# Nanobody mutations against a Sphingobium PqqD family peptide chaperone

The surface covered by the binder was made up mostly of loops, together with parts of helices and a little strand, and it mixed acidic and hydrophobic side chains. It belonged to the HPr-rel-A system PqqD family peptide chaperone from an unclassified Sphingobium, and the sequence used may represent one domain of that protein. The binder was a nanobody (VHH) of 113 residues. All structures and binding effects described here were predicted by computation, and none was measured.

Target sequence: MTVPTRYRAAPATDLIVRALDDITLIYHRPSSQTHMVASPVPEILDALRTTPLTAPLPEREGPGVGSERSEPPAHATQTPAQILTTLSTHFDLGDPATARPVIAAHLEEMVALGLIHRA

Starting nanobody sequence: QVQLVESGGGLVQPGRSLRLSCAASGYTVGTGYVAWYRQAPGKQRELVASIPSDFMKEYADSVKGRFTISRDNGKNTVYLQMNSLKPEDTAVYYCNVGREAYWGQGTQVTVSS

Predicted complex (target, then binder):
């Protein structure tokens, strides 16, 4: 039985993101490289970045502790299936069997660019 | 020069259907972001549907299951199929391409009994 690959967004301090018309520019501070990306790359990155911020974190979400979030957890690791599920809450992806390999290919491209990491 | 011409609006009774069209020139619909927005009187313009990429579509919760965005690249045209119309769908509908870059003039849709 094969364990599915997990992915995590690069730390927010590593990336400067600027949306333009049909493209998004992402500056990767550790490599000093700027990448021009189009959908679905920005949407996948947002899904990886926003999931832990939108979900309750029981051990950290105590009423008196979690209000400032001065040290939010690193972005949660997600499998391609979980990323597909997260994207599907906001987007109609059509047939999941068609969408899944497209998402998986983009995840590996994003790893190569340093925008996300395998966990 | 980008030009967007919307058509297909009108007055219809609740439960009926309309199909909006947006014919584009100066912008290639098949390779870019395309969307429909709407604005009701006294309200801010809101996203109705978009196609950010070939395999992704986005819909406002209030229209999911009733509206379908599509495009015909041969005609360089974006469509909004609007089924099961409700009075709450009454608004001016705007075609949008290039995210917030280019907008059509708007077409009025009025749903009333």
């Amino acid at each position: 039985m094969t364990v599915p690959t997990r992915y995590r967004a690069a730390p927010a301090t590593d990336l400067i993101v600027r949306a333009l018309d049909d493209i998004t520019l992402i500056y990767h501070r550790p490599s000093s490289q700027t990448h021009m990306v189009a959908s679905p790359v920005p949407e996948i990155l947002d899904a990886l970045r926003t999931t832990p911020l939108t979900a309750p974190l029981p051990e950290r979400e105590g009423p008196g502790v979690g209000s400032e979030r001065s040290e939010p957890p690193a972005h949660a690791t997600q499998t391609p299936a979980q990323i597909l599920t997260t994207l599907s809450t906001h987007f109609d992806l059509g047939d999941p069997a068609t969408a899944r390999p497209v998402i998986a290919a983009h995840l590996e491209e994003m790893v190569a660019l340093g925008l996300i990491h395998r966990a | 020069q980008v030009q967007l011409v919307e058509s297909g609006g009108g007055l219809v009774q609740p439960g009926r259907s309309l199909r909006l069209s947006c014919a584009a020139s100066g912008y290639t619909v098949g390779t870019g972001y395309v969307a429909w927005y709407r604005q009701a009187p006294g309200k801010q313009r809101e996203l109705v549907a978009s196609i950010p990429s070939d395999f992704m579509k986005e819909y406002a919760d209030s229209v999911k299951g009733r509206f379908t965005i599509s495009r015909d690249n041969g005609k360089n045209t974006v469509y909004l199929q609007m089924n099961s119309l409700k009075p709450e769908d009454t608004a001016v509908y705007y075609c949008n391409v290039g995210r917030e870059a280019y907008w059509g003039q708007g077409t009025q849709v009025t749903v009333s009994s």

Residues are numbered sequentially along each chain, without an antibody numbering scheme. Each design was made from the best design so far and compared with it.

## 1. P to F at position 52

The first design changed P to F at position 52, in the nanobody's CDR2. The starting design could not be placed reliably on the target, so P52 had no assignable contacts. The variant's predicted grip on the target loosened, and the mutation was dropped. Its placement was also uncertain, leaving no contacts to explain the decline.

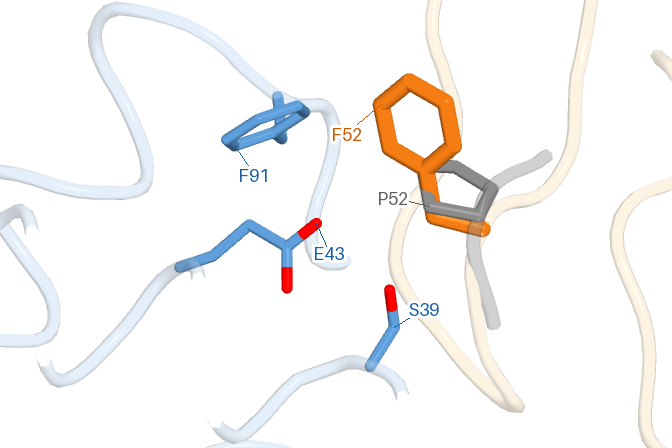
P to F at position 52 is shown with target S39, E43 and F91, with the old side chain gray, the new one orange and target residues blue, as in all close-ups. The close-ups each come from a single predicted structure, whose polar contacts are dashed; the text goes by what most predictions agree on, which may be fewer bonds.

## 2. G to K at position 32 and R to E at position 99

This design combined G to K at position 32 in CDR1 with R to E at position 99 in CDR3. Neither original residue had a known partner. Computed binding placed the pair below the starting design, which was retained. The binding mode remained unresolved, and the effects of the added lysine and the charge reversal could not be separated.

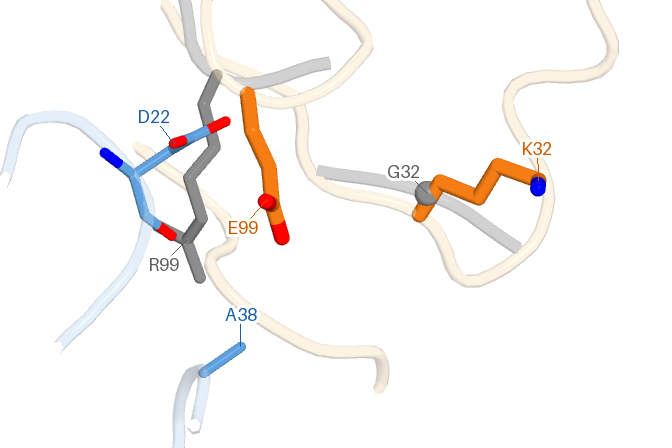
G to K at position 32 and R to E at position 99 are shown with target D22 and A38, with the old binder overlaid on the new pose.

## 3. Y to K at position 59

In CDR2, Y was changed to K at position 59, where the tyrosine's contacts were likewise undefined. The mutation was expected to weaken binding and was not kept. It exchanged an aromatic ring for a flexible, charged chain, but without a dependable pose the cause of the loss could not be traced.

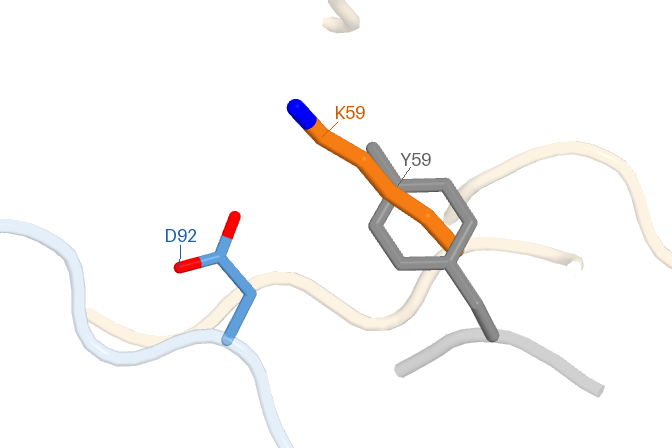
Y to K at position 59 is shown with target D92.

## 4. R to K at position 99

The next mutation was R to K at position 99, another residue without established contacts in the starting design. In terms of predicted binding, the variant was improved, and it became the best design so far.

The nanobody now had a credible pose, with K99 lying against target D21 and D22. A positive side chain suits two neighboring aspartates, and the earlier decline with glutamate here was compatible with that, although that design carried a second mutation. Arginine is also positive, however, so charge alone could not explain the gain. The smaller tip of lysine may have fitted this loop more easily.

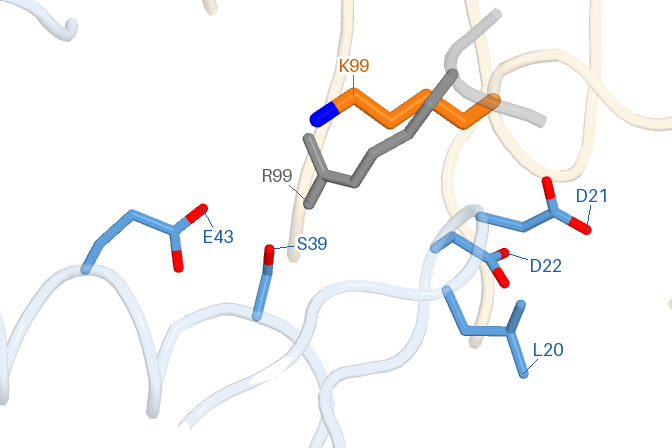
R to K at position 99 is shown with target L20, D21, D22, S39 and E43.

## 5. G to P at position 32 and F to I at position 55

This design paired G to P at position 32 with F to I at position 55 in CDR2. G32 had made no consistent contact, while F55 had rested on a hydrophobic patch of target P40, L93, A99, V102 and I103. The modelled grip on the target tightened, and both mutations were carried forward alongside K99.

P32 only grazed target D22, and I55 covered just V102 and I103. Nanobody Y27 also lost a hydrogen bond to target D22, so the gain did not come from a wider set of contacts at these positions. Proline may have stiffened CDR1, or the compact isoleucine may have sat better against the two branched helix residues. Neither mutation was tested alone.

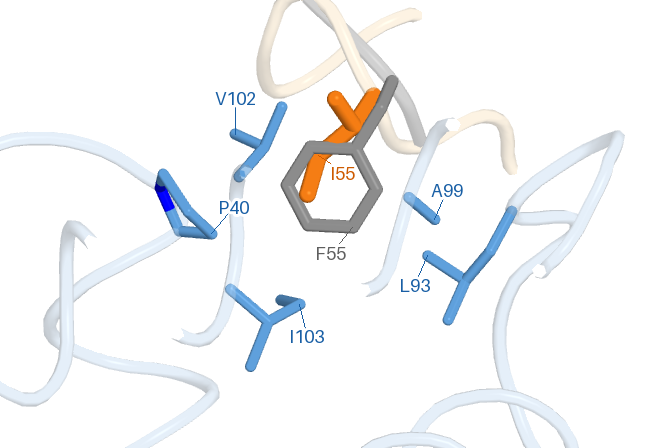
F to I at position 55 is shown with target P40, L93, A99, V102 and I103.

## 6. P to F at position 52

P to F at position 52 was tried again in the updated nanobody, where P52 lightly touched target S39, E43 and F91. The prediction put this variant far below the best design so far, and it was discarded. No reliable pose remained. Since phenylalanine had fared poorly in both backgrounds, proline may have been shaping CDR2, or the larger ring may have lacked room.

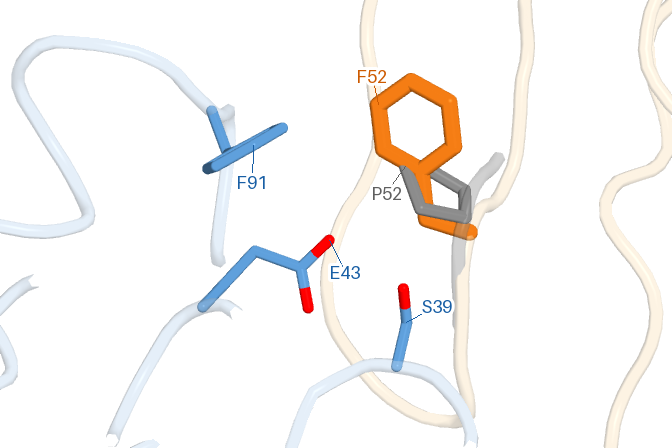
P to F at position 52 is shown with target S39, E43 and F91.

## 7. K to R at position 57

In CDR2, K was changed to R at position 57. The backbone of K57 had formed a hydrogen bond with the backbone of target D92. The mutation was expected to leave binding about as it was, and lysine was retained. R57 made the same bond. Because this interaction involved only main-chain atoms, it was probably indifferent to an exchange between two long, basic side chains.

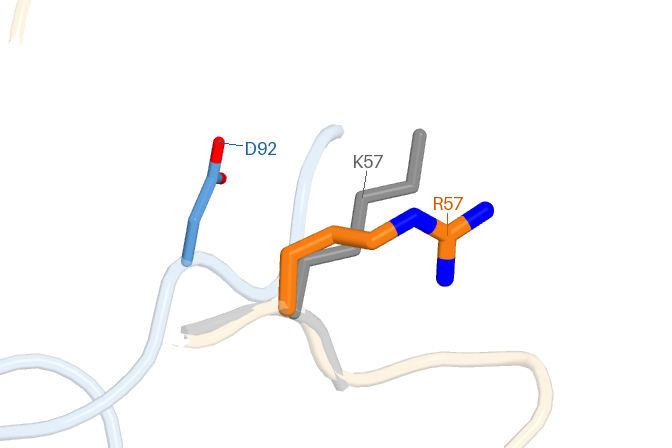
K to R at position 57 is shown with target D92.

## 8. G to L at position 98

This design changed G to L at position 98 in CDR3, where the glycine had made marginal contact with target D21 and D22. Predicted binding was severely impaired, and the mutation was rejected. The variant could not be positioned with confidence. Leucine may have been a poor chemical match, since it would bring a hydrophobic group close to two carboxylates without replacing the hydrogen bonds they make with water.

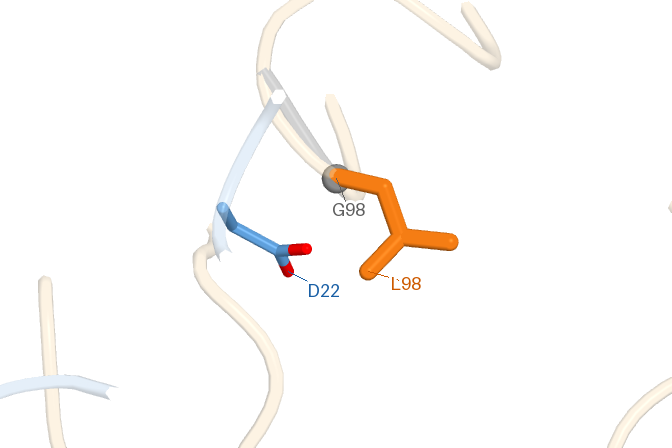
G to L at position 98 is shown with target D22, with the variant overlaid on the earlier design's pose.

## 9. Y to N at position 33 and E to R at position 58

Y to N at position 33 in CDR1 was combined with E to R at position 58 in CDR2. Y33 had lain against target D22 and hydrogen-bonded to it through the backbone, while E58 had rested on target F91. The computed grip loosened sharply, and neither mutation was kept.

R58 still lay against F91, but N33 only brushed D22 and the hydrogen bond was gone. This pointed toward position 33, although the pair could not exclude a cost from reversing the charge at position 58.

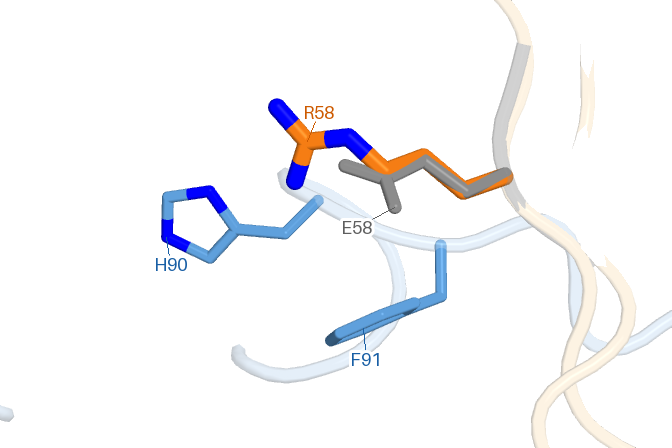
E to R at position 58 is shown with target H90 and F91.

## 10. Y to M at position 59

Here Y was changed to M at position 59, where the tyrosine had made only glancing contact with target D92. Modelled binding placed the variant well below the best design so far, which stayed unchanged. The pose became uncertain. So light a contact did not explain so large a loss, and the ring may instead have supported the nanobody's own structure around CDR2.

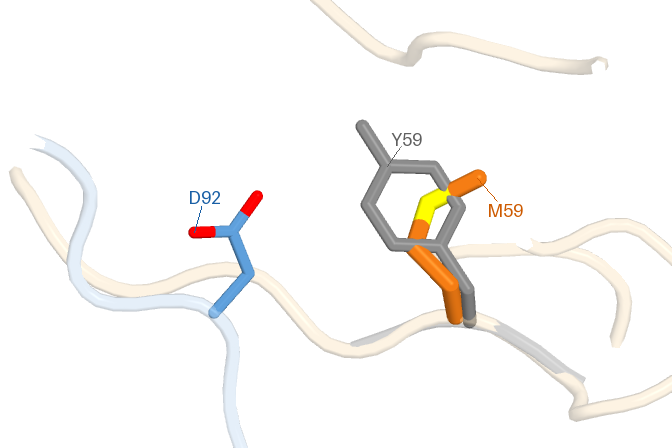
Y to M at position 59 is shown with target D92, with the variant overlaid on the earlier design's pose.

## 11. E to G at position 100

In CDR3, E was changed to G at position 100. The glutamate had just reached target D21. The mutation was expected to weaken binding and was not adopted. G100 made no persistent contact with the target. Removing a negative charge near an aspartate might have seemed favorable, but glycine also frees the backbone, and a more mobile CDR3 may have held nanobody K99 less firmly in place.

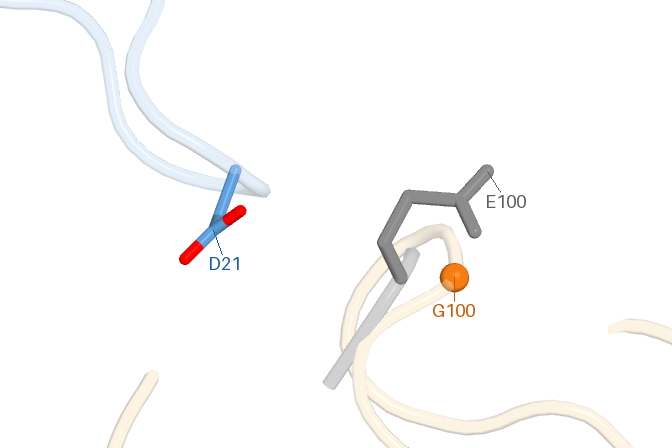
E to G at position 100 is shown with target D21.

## 12. Y to N at position 33

Y to N at position 33 was next made alone, replacing the residue that lay against target D22 and formed a backbone hydrogen bond to it. Binding was predicted to be greatly impaired, so Y33 stayed. No dependable pose was found. This mutation was thus enough for a large loss without any change at position 58. The aromatic ring probably provided packing that also kept the backbone aligned for its hydrogen bond.

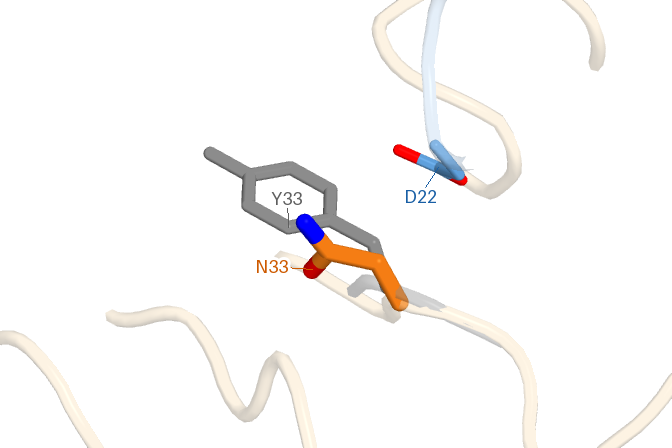
Y to N at position 33 is shown with target D22.

## 13. S to T at position 53 and Y to I at position 59

This design made two CDR2 mutations, S to T at position 53 and Y to I at position 59. S53 had sat against target S39, and Y59 had skimmed target D92. The predicted grip slackened greatly, and both were discarded. The binding mode was no longer defined. The extra methyl group of threonine may have crowded S39, but losing Y59 had already proved costly alone, so the effect of T53 remained unknown.

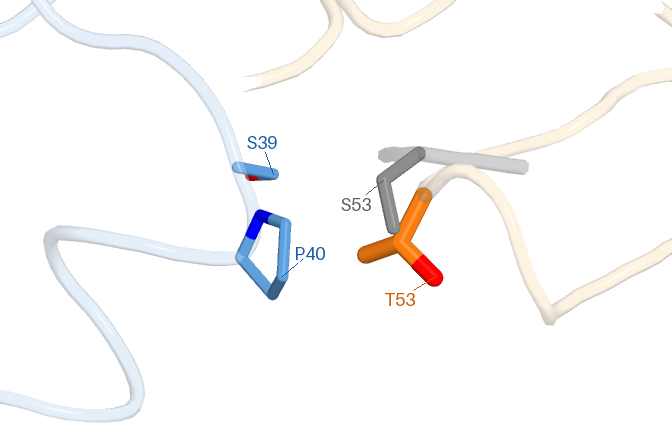
S to T at position 53 is shown with target S39 and P40.

## 14. E to S at position 58

E was changed to S at position 58, where the glutamate had lain against the target's aromatic F91. The calculation ranked this variant's binding far below that of the best design so far, and E58 was retained. The variant had no trustworthy pose. Glutamate and arginine had both reached F91 despite their opposite charges, which suggested that the contact relied on a long carbon chain that serine lacks.

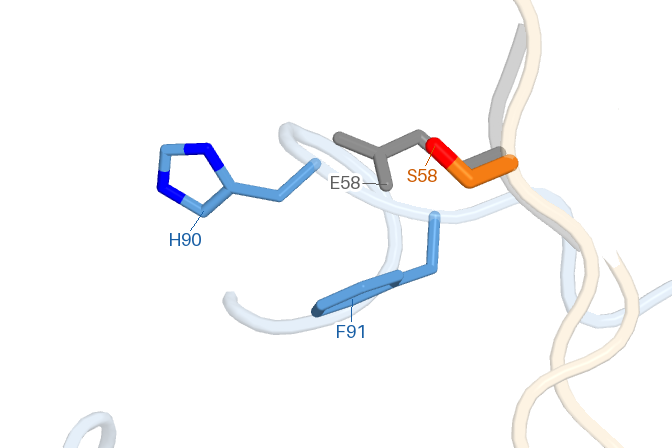
E to S at position 58 is shown with target H90 and F91.

## 15. Y to S at position 59

This design changed Y to S at position 59, replacing the ring at the edge of target D92 with a small polar group. The mutation was expected to weaken binding greatly and was dropped. Placement on the target was again unreliable. Lysine, methionine, serine and, in a double mutant, isoleucine had now all accompanied losses here. This suggested a structural need for the ring that neither hydrophobic bulk nor a hydroxyl group could meet.

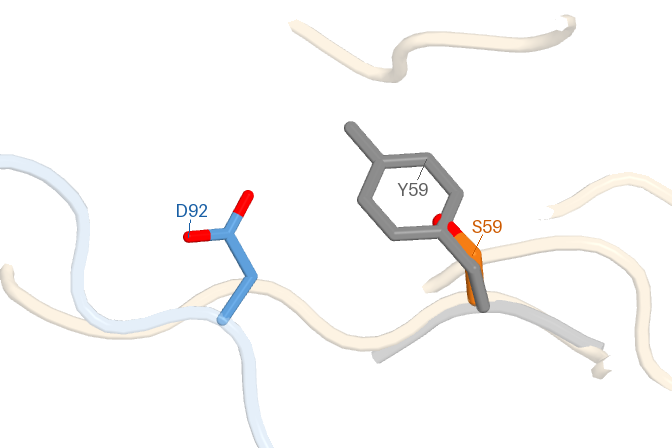
Y to S at position 59 is shown with target D92, with the variant overlaid on the earlier design's pose.

## 16. G to R at position 98

In CDR3, G was changed to R at position 98, where glycine had only skirted target D21 and D22. In terms of computed binding, the variant was improved, and it became the best design so far.

R98 lay against target D22 and formed a salt bridge with it. The contrast with leucine indicated that this position could hold a large side chain if its chemistry suited the acidic loop. Arginine probably succeeded by offering a complementary charge on a flexible chain.

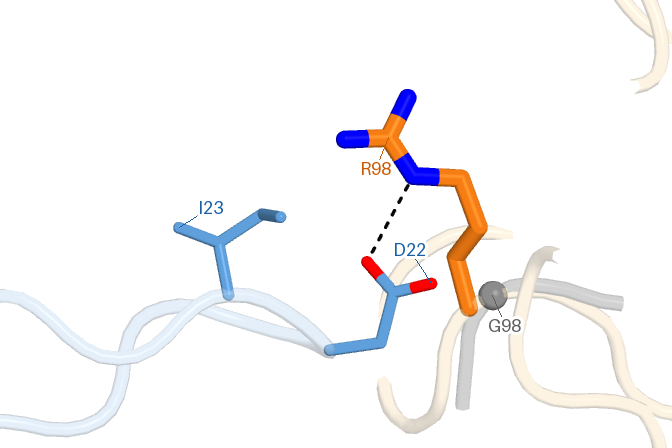
G to R at position 98 is shown with target D22 and I23.

## The final design and the target's preferences

Design 16 was the best overall. It carried G to P at position 32, F to I at position 55, G to R at position 98 and R to K at position 99. Its predicted binding was far better than that of the starting design, although the modelled interface was only moderately confident.

Final nanobody sequence: QVQLVESGGGLVQPGRSLRLSCAASGYTVGTPYVAWYRQAPGKQRELVASIPSDIMKEYADSVKGRFTISRDNGKNTVYLQMNSLKPEDTAVYYCNVRKEAYWGQGTQVTVSS

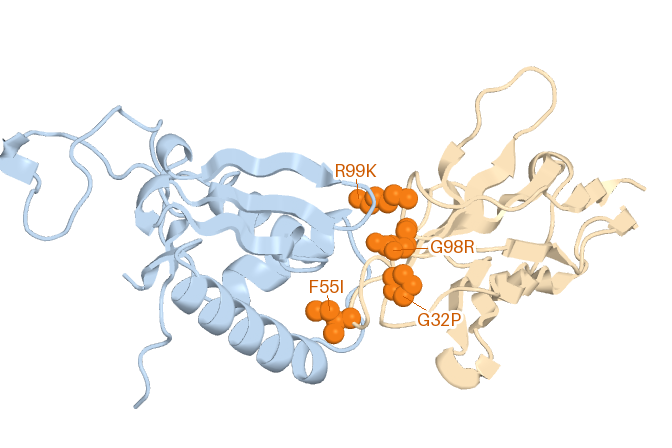
The whole final complex is shown with the target pale blue, the binder pale orange and the side chains that differ from the start as orange spheres.

At the target's acidic D21 and D22, the predictions favored basic CDR3 residues, specifically arginine at position 98 and lysine at position 99, together with the ring and backbone hydrogen bond of nanobody Y33. On the hydrophobic part of the site, nanobody I55 covered target V102 and I103, though its benefit was seen only together with P32. Nanobody M56, which was never varied, lay against target P40, E43, F91 and L93, and nanobody S53 met target S39. Position 58 appeared to need a side chain long enough to reach target F91, while position 57 bonded to target D92 through its backbone and accepted lysine or arginine.

The predictions argued against leucine beside the acidic loop at position 98, against shortening nanobody Y33 or E58, and against glycine at position 100. They also favored keeping nanobody P52 and Y59, which made little contact with the target but may have held CDR2 in shape.